# Editing a minibinder against NedR

The target is the putative transcriptional regulatory protein NedR from an unclassified Arthrobacter.

Target sequence: MDVRQALESGLIGSSMDVMTAEQLALIEEAVKRMEELAASGENFVAADAEFHRRLFEPLNNELLINLMGVFWKVYRKIHVEIGSDNEDLVATAAMHRSIYTAVATGDKLAAAELLNRHFDGIRRRISEAVAV

Starting binder sequence: SNSAAQKLAIAEPVLAAAIQFMKAIIAMQDKIEEMEKDPKKQKKAAILKNILSKDFLNDVRAVTYQAIGETDGNSPDAKEARRLLRALR

Folding the sequences together gives this model.
Amino acid sequence: MDVRQALESGLIGSSMDVMTAEQLALIEEAVKRMEELAASGENFVAADAEFHRRLFEPLNNELLINLMGVFWKVYRKIHVEIGSDNEDLVATAAMHRSIYTAVATGDKLAAAELLNRHFDGIRRRISEAVAV
Amino acid sequence: SNSAAQKLAIAEPVLAAAIQFMKAIIAMQDKIEEMEKDPKKQKKAAILKNILSKDFLNDVRAVTYQAIGETDGNSPDAKEARRLLRALR
Repeated sequence: MDVRQALESGLIGSSMDVMTAEQLALIEEAVKRMEELAASGENFVAADAEFHRRLFEPLNNELLINLMGVFWKVYRKIHVEIGSDNEDLVATAAMHRSIYTAVATGDKLAAAELLNRHFDGIRRRISEAVAV
Repeated sequence: SNSAAQKLAIAEPVLAAAIQFMKAIIAMQDKIEEMEKDPKKQKKAAILKNILSKDFLNDVRAVTYQAIGETDGNSPDAKEARRLLRALR
């Protein structure tokens, strides 16, 4: 998780520089999906992955997308093998909405800080889930 | 427009991230081996080993090779990445 956190927080400003309104709308679509699933008490692991992929799609870089796919595969396997019942789905969806809002308003510093906070929360939940 | 410069600017941090990721994976492989020696931890070790599947490790290798190819292949990072690729098991 530290590797993914450093990569995303470091590149979000560059992605925002080239982001189109269409790309921004696709990011909000992923947030809305997470909010819907959270309201129903359903996990949104796939929508979460799409949110993060869409954040960096404006950079149009196959190598970056491939690495993010590798991170997604390991995260999905952890979720399948260990689970994440300690996740507050509504709060997590709200964090994604906050990241989207910072991106939509062009606030690069806030976007990077919120991404870092988001990953701190993920790291804590995974650490608790694998502590035996 | 200036996508070549942008590709390199992204490829360098991607290679750095891949290096750190492989170091973490190798450390976990060593930890799994240690856990396999303790009967109380063998089931947990098997779960972690399944997470680090051959397909996943091959995906890590593939993205790492791509990152090396998109950067300076003679840099210290490229040399370190190739060393870690050999150690990854």

All structures and rankings here come from predictions of interface quality, and none has been tested by experiment.

## Mutant 1: Q20E

Gln20, on the binder's first helix, only grazed the target's Val3. Swapping it for glutamate left the ranking essentially unchanged, and the starting design remained the current lead. Glu20 grazed the same valine, which the binder's Phe21 now also contacted. The new charge probably mattered little because it sat at the rim of the interface without a partner.

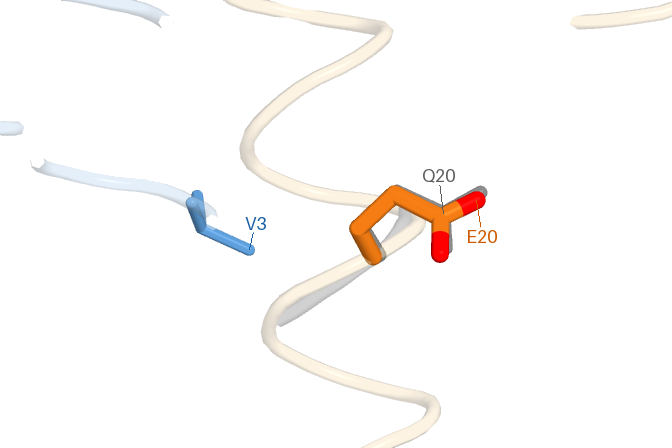
Q20E beside the target's Val3, with the old side chain in gray, the new one in orange and target residues in blue. In every panel, a dashed line is a polar contact in that particular model; a bond that most other predictions lack is treated as absent in the text.

## Mutant 2: F21L+V60Y+E70Q

The binder's Phe21 lay against the target's Val70 and Phe71. On the binder's third helix, Val60 brushed the target's Val70, and Glu70 rested on the target's Leu63.

This mutant ranked worse and was dropped. Tyr60 made fuller contact with Val70 and Gln70 stayed on Leu63, but Leu21 hardly reached the target's Val3 and Phe71. Losing an aromatic ring from this hydrophobic patch is a plausible cause, although the edits were not tested separately.

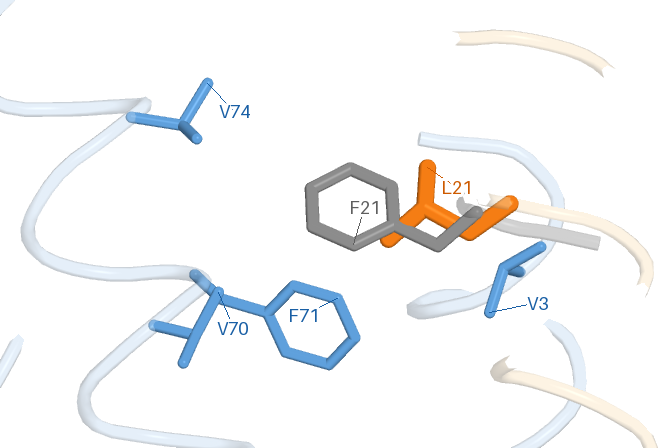
F21L with the target's Val3, Val70, Phe71 and Val74.

## Mutant 3: E70M

Here the binder's Glu70 alone was changed, putting a hydrophobic side chain where an acid had leaned on the target's Leu63. The predicted effect was negative, so glutamate stayed. Met70 touched the same leucine and found no other partner. Methionine looks like the more natural neighbor for leucine, and the contacts do not explain why it fared worse.

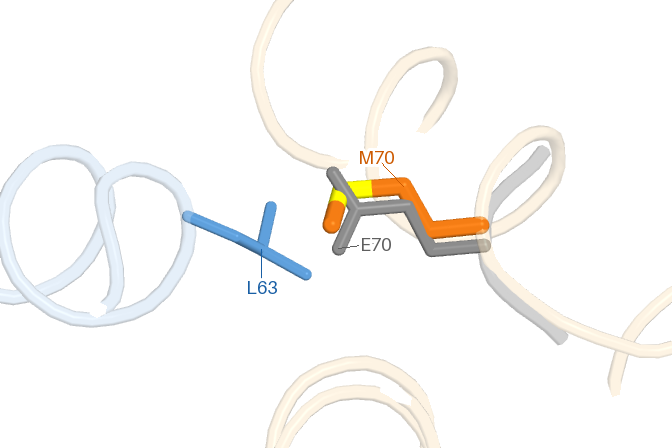
E70M next to the target's Leu63.

## Mutant 4: A24K

Ala24, on the binder's first helix, had no lasting contact with the target. With lysine in its place, the modelled interface improved, and this mutant became the current lead.

Lys24 formed a salt bridge with the target's Asp2 and lay against Val3. Lysine seems well matched to this spot: its hydrocarbon stem can cover a hydrophobic residue while its charged tip reaches the acid next door. Alanine is too short to do either.

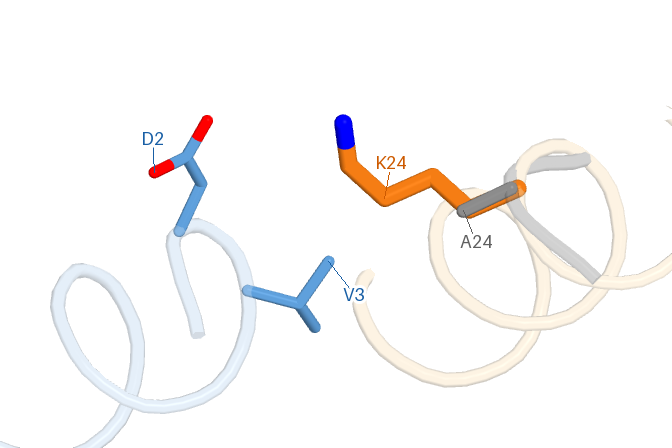
A24K with the target's Asp2 and Val3.

## Mutant 5: V14E+D59Q+V63S

Val14, on the binder's first helix, nestled among the target's Leu63, Leu64 and Leu67. On the third helix, Asp59 made a salt bridge with the target's Lys73, and Val63 met the target's Asn66 and Leu67.

The mutant ranked far lower and was discarded. No reliable bound arrangement was predicted, so there were no new contacts to interpret. Pushing a charge into a leucine cluster while making a nearby valine polar would probably be costly, but no single edit can be blamed.

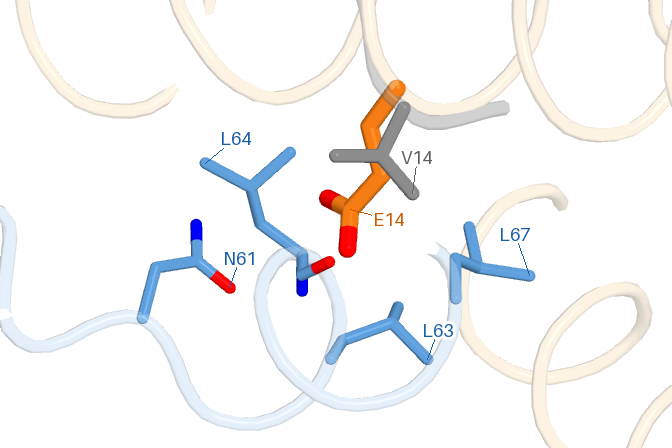
V14E with the target's Asn61, Leu63, Leu64 and Leu67.

## Mutant 6: E70F

This edit put an aromatic ring in place of the binder's Glu70, which still rested on the target's Leu63. It was predicted to be harmful, and the current lead stood. Like methionine, phenylalanine kept the leucine contact and added nothing. Extra hydrophobic surface apparently earned no reward here, though the contacts leave glutamate's advantage unexplained.

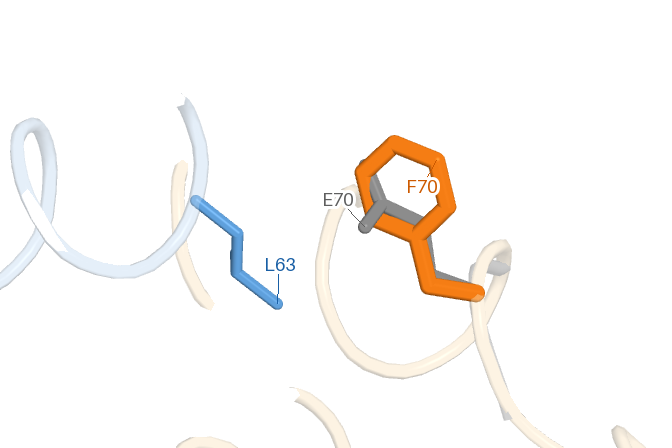
E70F next to the target's Leu63.

## Mutant 7: N50H

Asn50, on the binder's second helix, had a backbone hydrogen bond with the target's Lys77 and another hydrogen bond with Glu81. Histidine ranked about level with it and was not adopted. His50 lost those bonds and kept only a glancing contact with Lys77. Such bonds may be worth little when water can readily replace them.

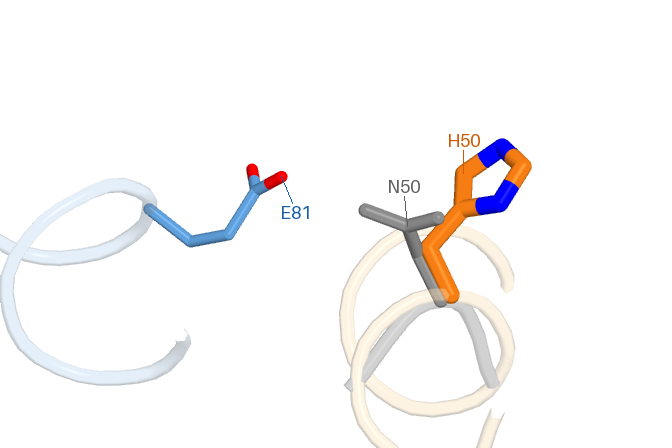
N50H near the target's Glu81.

## Mutant 8: Q6M+F21Y+F56W

The binder's Gln6 had no consistent target partner. Its Phe21 lay on the target's Val70 and Phe71, and its Phe56, on the third helix, covered Val70 and Val74.

Together the edits ranked better, and all three were carried forward. Met6 just reached the target's Leu59, Tyr21 sat against Val3 and Phe71, and Trp56 spread over Lys73 and Val74. The binder's Val60 closed in on the target's Val70, while its Ile47 and Ser53 lost contacts with Glu81 and Lys77, respectively. Larger aromatics may fill this hydrophobic stretch more fully, but the gain belongs to the set.

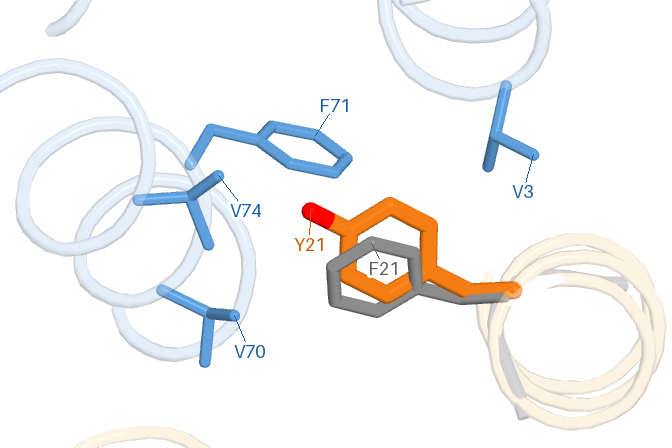
F21Y with the target's Val3, Val70, Phe71 and Val74.

## Mutant 9: V14W+D59Y

Large aromatics replaced the binder's Val14, seated among the target's Leu63, Leu64 and Leu67, and its Asp59, paired with the target's Lys73. The modelled interface deteriorated sharply, and neither edit was kept.

The binder could no longer be placed with confidence. Tryptophan is hydrophobic, but it may simply be too big for a space that fits valine. As in mutant 5, position 59 changed too, so that reading is tentative.

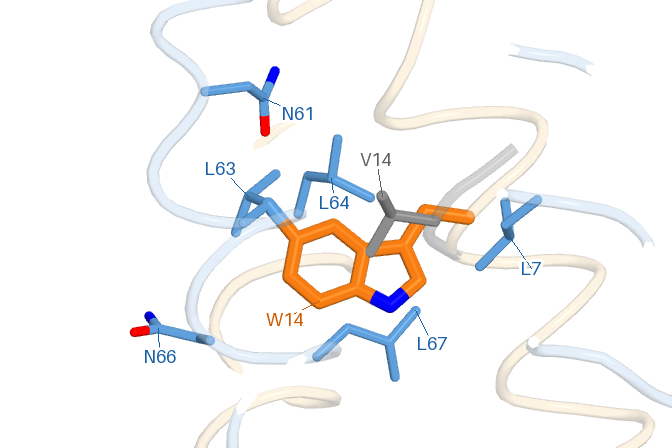
V14W with the target's Leu7, Asn61, Leu63, Leu64, Asn66 and Leu67.

## Mutant 10: S53E+A67Q+E70D

Ser53, in a binder loop, lightly touched the target's Lys77, while the binder's Ala67 and Glu70 both sat against the target's Leu63. This combination ranked much worse and was set aside.

The prediction gave no trustworthy complex to inspect. Glutamine might have crowded the leucine where alanine had fitted, and aspartate is both shorter than glutamate and less comfortable in a helix. Either is possible, and a cost from Glu53 cannot be excluded.

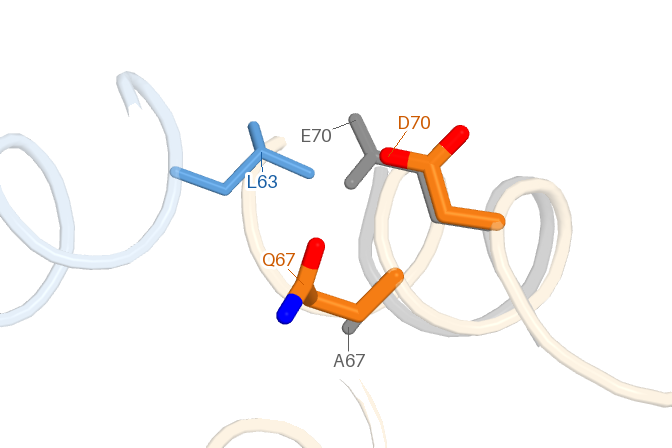
A67Q and E70D around the target's Leu63.

## Mutant 11: A11Q

Ala11, on the binder's first helix, made only marginal contact with the target's Leu63. The predicted effect of glutamine was positive, giving a new current lead.

Gln11 lay along Leu63 and hydrogen-bonded to Asn61 in the adjoining target loop. Its length and polar tip probably suit this border between hydrophobic and polar surface. Farther away, the binder's Asn50 and Ser53 formed hydrogen bonds with the target's Lys77, and Trp56 formed one with the backbone of the target's Val70.

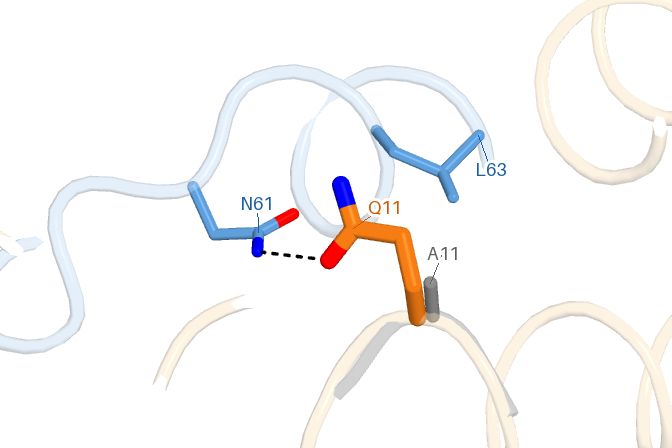
A11Q with the target's Asn61 and Leu63.

## Mutant 12: A17L+Y21F+I51K

The binder's Ala17 skimmed the target's Val3, Leu7 and Leu67, and its Tyr21 lay on Val3 and Phe71. On the second helix, Ile51 contacted the target's Ile78 and Glu81.

The mutant fell far below the current lead and went no further. Leu17 did engage Val3, Leu67 and Phe71, but Phe21 traded Val3 for Val74, and the binder's Lys24 also lost Val3. Lys51 kept Glu81 but left Ile78. Crowding by the leucine, the missing tyrosine hydroxyl or the lost hydrophobic contact could each have contributed.

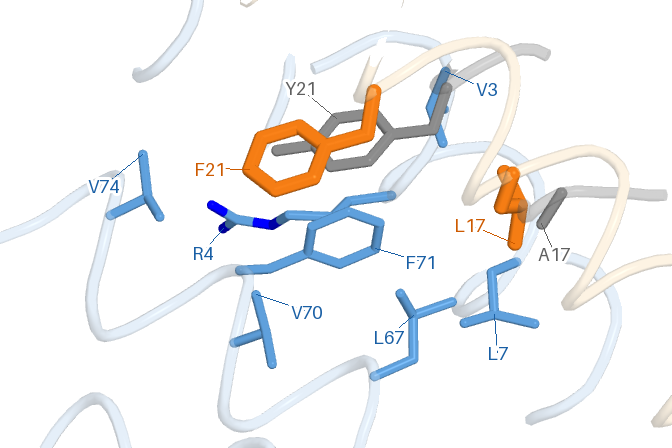
A17L and Y21F with the target's Val3, Arg4, Leu7, Leu67, Val70, Phe71 and Val74.

## Mutant 13: Y21F+K44N+N50Y

In the current lead, Tyr21 rested on the target's Val3 and Phe71, Lys44 faintly touched the target's Val130 and Ala131, and Asn50 had a backbone hydrogen bond with the target's Lys77. Changing all three was predicted to be very harmful, so none of the edits was retained.

Phe21 kept tyrosine's partners, Asn44 lost touch with the target, and Tyr50 leaned on Glu81. Hydrogen bonds from the binder's Ser53, Trp56 and Gln66 disappeared. That suggests a subtly different seating, though which edit caused it is unclear.

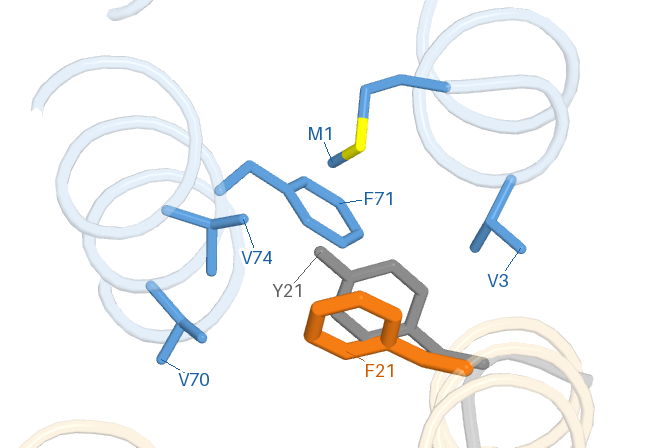
Y21F with the target's Met1, Val3, Val70, Phe71 and Val74.

## Mutant 14: D59N

This edit removed the charge from the binder's Asp59, the salt-bridge partner of the target's Lys73. It was predicted to be harmless, but offered no gain and was not kept.

Asn59 only brushed the target's Val70 and Lys73. The salt bridge therefore appears dispensable, at least when a polar residue of similar size remains. This shifts suspicion toward the other edits in mutants 5 and 9, without clearing glutamine or tyrosine at position 59.

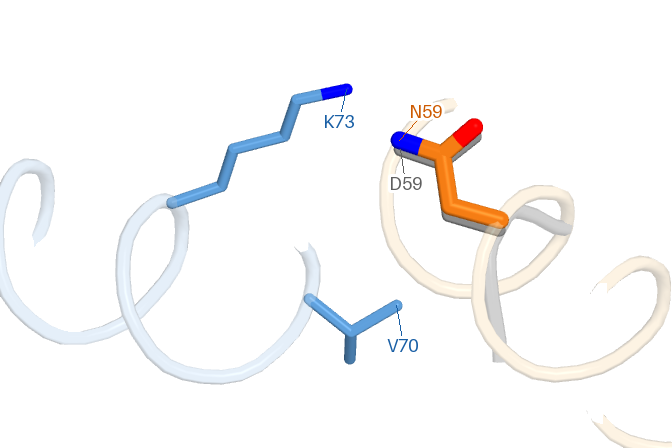
D59N with the target's Val70 and Lys73.

## Mutant 15: Y21F+D59A

The binder's Tyr21, against the target's Val3 and Phe71, lost its hydroxyl, and its Asp59, paired with the target's Lys73, was cut back to alanine. The pair ranked far lower, leaving the current lead in place.

Phe21 contacted Val3, Phe71 and Val74, while Ala59 scarcely reached the target. Hydrogen bonds from the binder's Asn50, Ser53 and Trp56 were lost. Since the salt bridge had seemed dispensable and Y21F also appeared in mutants 12 and 13, the hydroxyl is a reasonable suspect. However, Y21F was never tested alone, and no hydrogen bond from Tyr21 to the target explains the pattern.

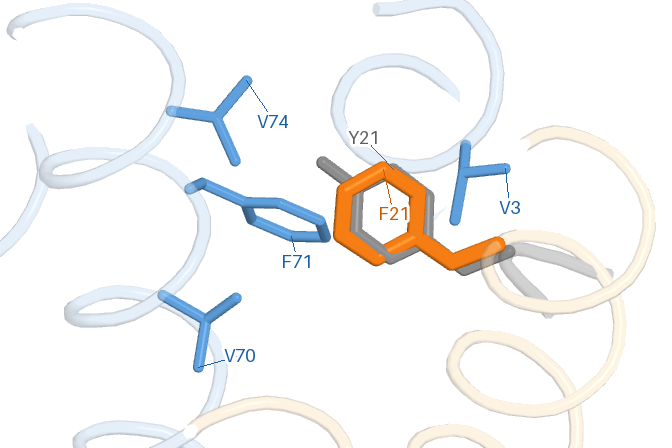
Y21F with the target's Val3, Val70, Phe71 and Val74.

## Mutant 16: I51L

The binder's Ile51, lying against the target's Ile78 and Glu81, was exchanged for its isomer. The ranking hardly moved, and isoleucine stayed. Leu51 preserved those contacts and also met the target's Lys77. This site seems to accept a medium-sized hydrophobic side chain with either branching pattern.

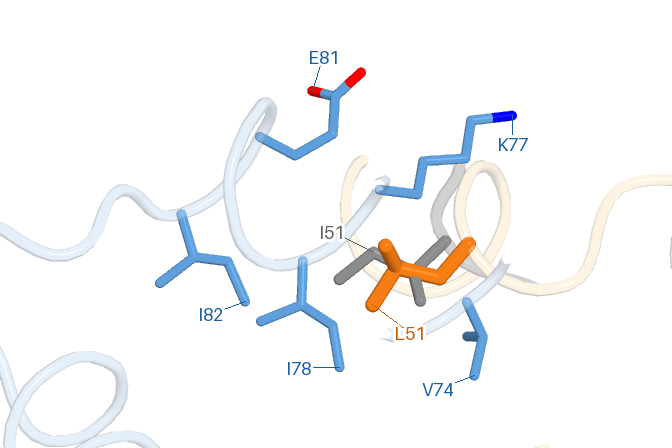
I51L with the target's Val74, Lys77, Ile78, Glu81 and Ile82.

## Mutant 17: P13I+A67G

Pro13, within the binder's first helix, was just in reach of the target's Leu7, and the binder's Ala67 sat against the target's Leu63. The mutant ranked higher and took over as the current lead.

Ile13 reached the target's Leu11, while Gly67 largely withdrew from Leu63. The binder's Asp55 gained a salt bridge with the target's Lys73, although Gln11 lost its hydrogen bond to Asn61, and Asn50 and Ser53 lost theirs to Lys77. Replacing proline may have steadied the helix as well as adding hydrophobic contact, and glycine may have allowed a closer approach. Their separate effects are unknown.

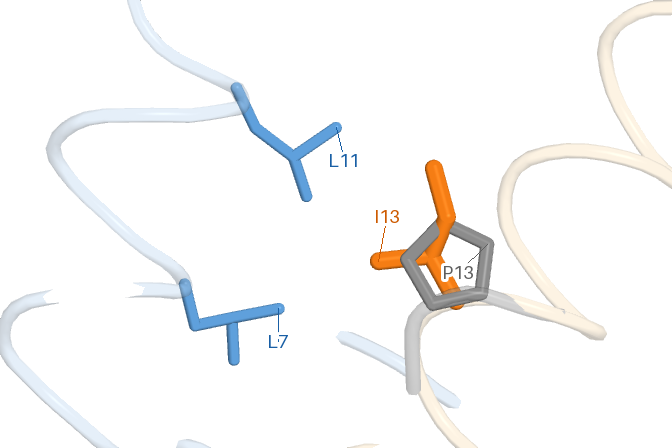
P13I with the target's Leu7 and Leu11.

## Mutant 18: Y21M

A flexible methionine replaced the binder's Tyr21, whose ring lay on the target's Val3 and Phe71. The modelled interface deteriorated, and tyrosine was retained.

Met21 touched the target's Met1, Val3, Val70 and Phe71, while the binder's Val60 lost contact with Val70. Reaching more neighbors did not help. A rigid ring probably fills this site better, which also fits the result with leucine in mutant 2.

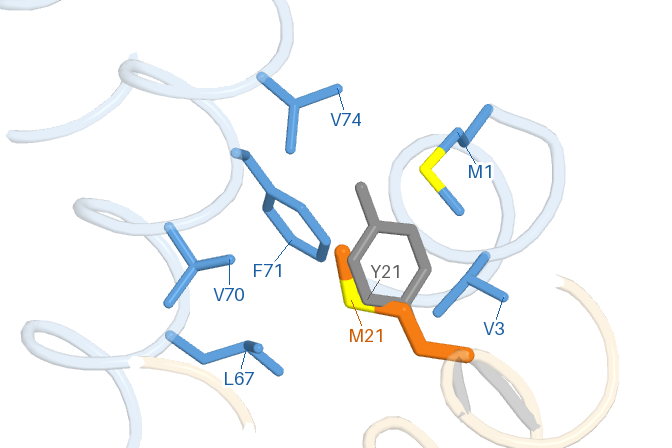
Y21M with the target's Met1, Val3, Leu67, Val70, Phe71 and Val74.

## What the predictions favor against NedR

The best design overall was mutant 17, which carried Q6M+A11Q+P13I+F21Y+A24K+F56W+A67G. It ranked far better than the start and had a confidently predicted interface.

Final binder sequence: SNSAAMKLAIQEIVLAAAIQYMKKIIAMQDKIEEMEKDPKKQKKAAILKNILSKDWLNDVRAVTYQGIGETDGNSPDAKEARRLLRALR

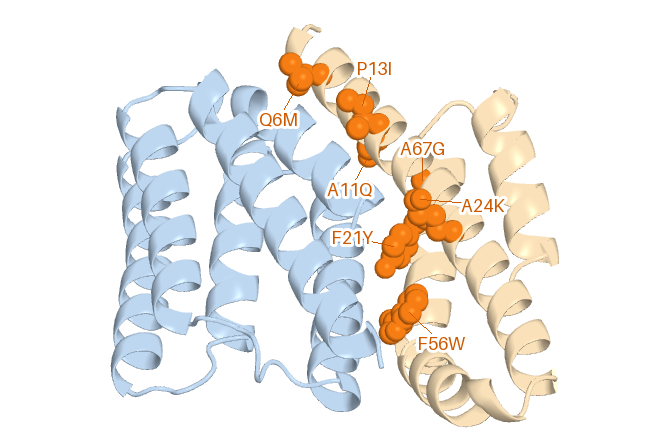
The final complex, with the target in pale blue, the binder in pale orange and side chains that differ from the start as orange spheres.

The predictions favor a closely fitted hydrophobic center. Binder Ile10, Val14 and Val63 covered the target's leucine-rich patch of Leu59, Leu63, Leu64 and Leu67, with Ile13 reaching Leu11. Beside it, aromatics were favored: binder Tyr21 on the target's Val3 and Phe71, and Trp56 on Lys73 and Val74. Position 21 has the firmer evidence, since tyrosine beat methionine directly. At binder position 51, either isoleucine or leucine served against the target's Ile78.

At the edges, the clearest predicted gains came from long side chains with polar tips: lysine at binder position 24, by the target's Asp2 and Val3, and glutamine at 11, along Leu63. The binder's Asp55 and Asp59 paired with the target's Lys73, though the charge at 59 appeared optional.

The predictions argue against methionine or phenylalanine at binder position 70, where glutamate remained in the best design despite ending up near the like-charged Glu62 of the target. On the weaker evidence of combined edits, they also favor keeping charge and bulk out of position 14, keeping 17 and 67 small, and leaving the hydroxyl on Tyr21.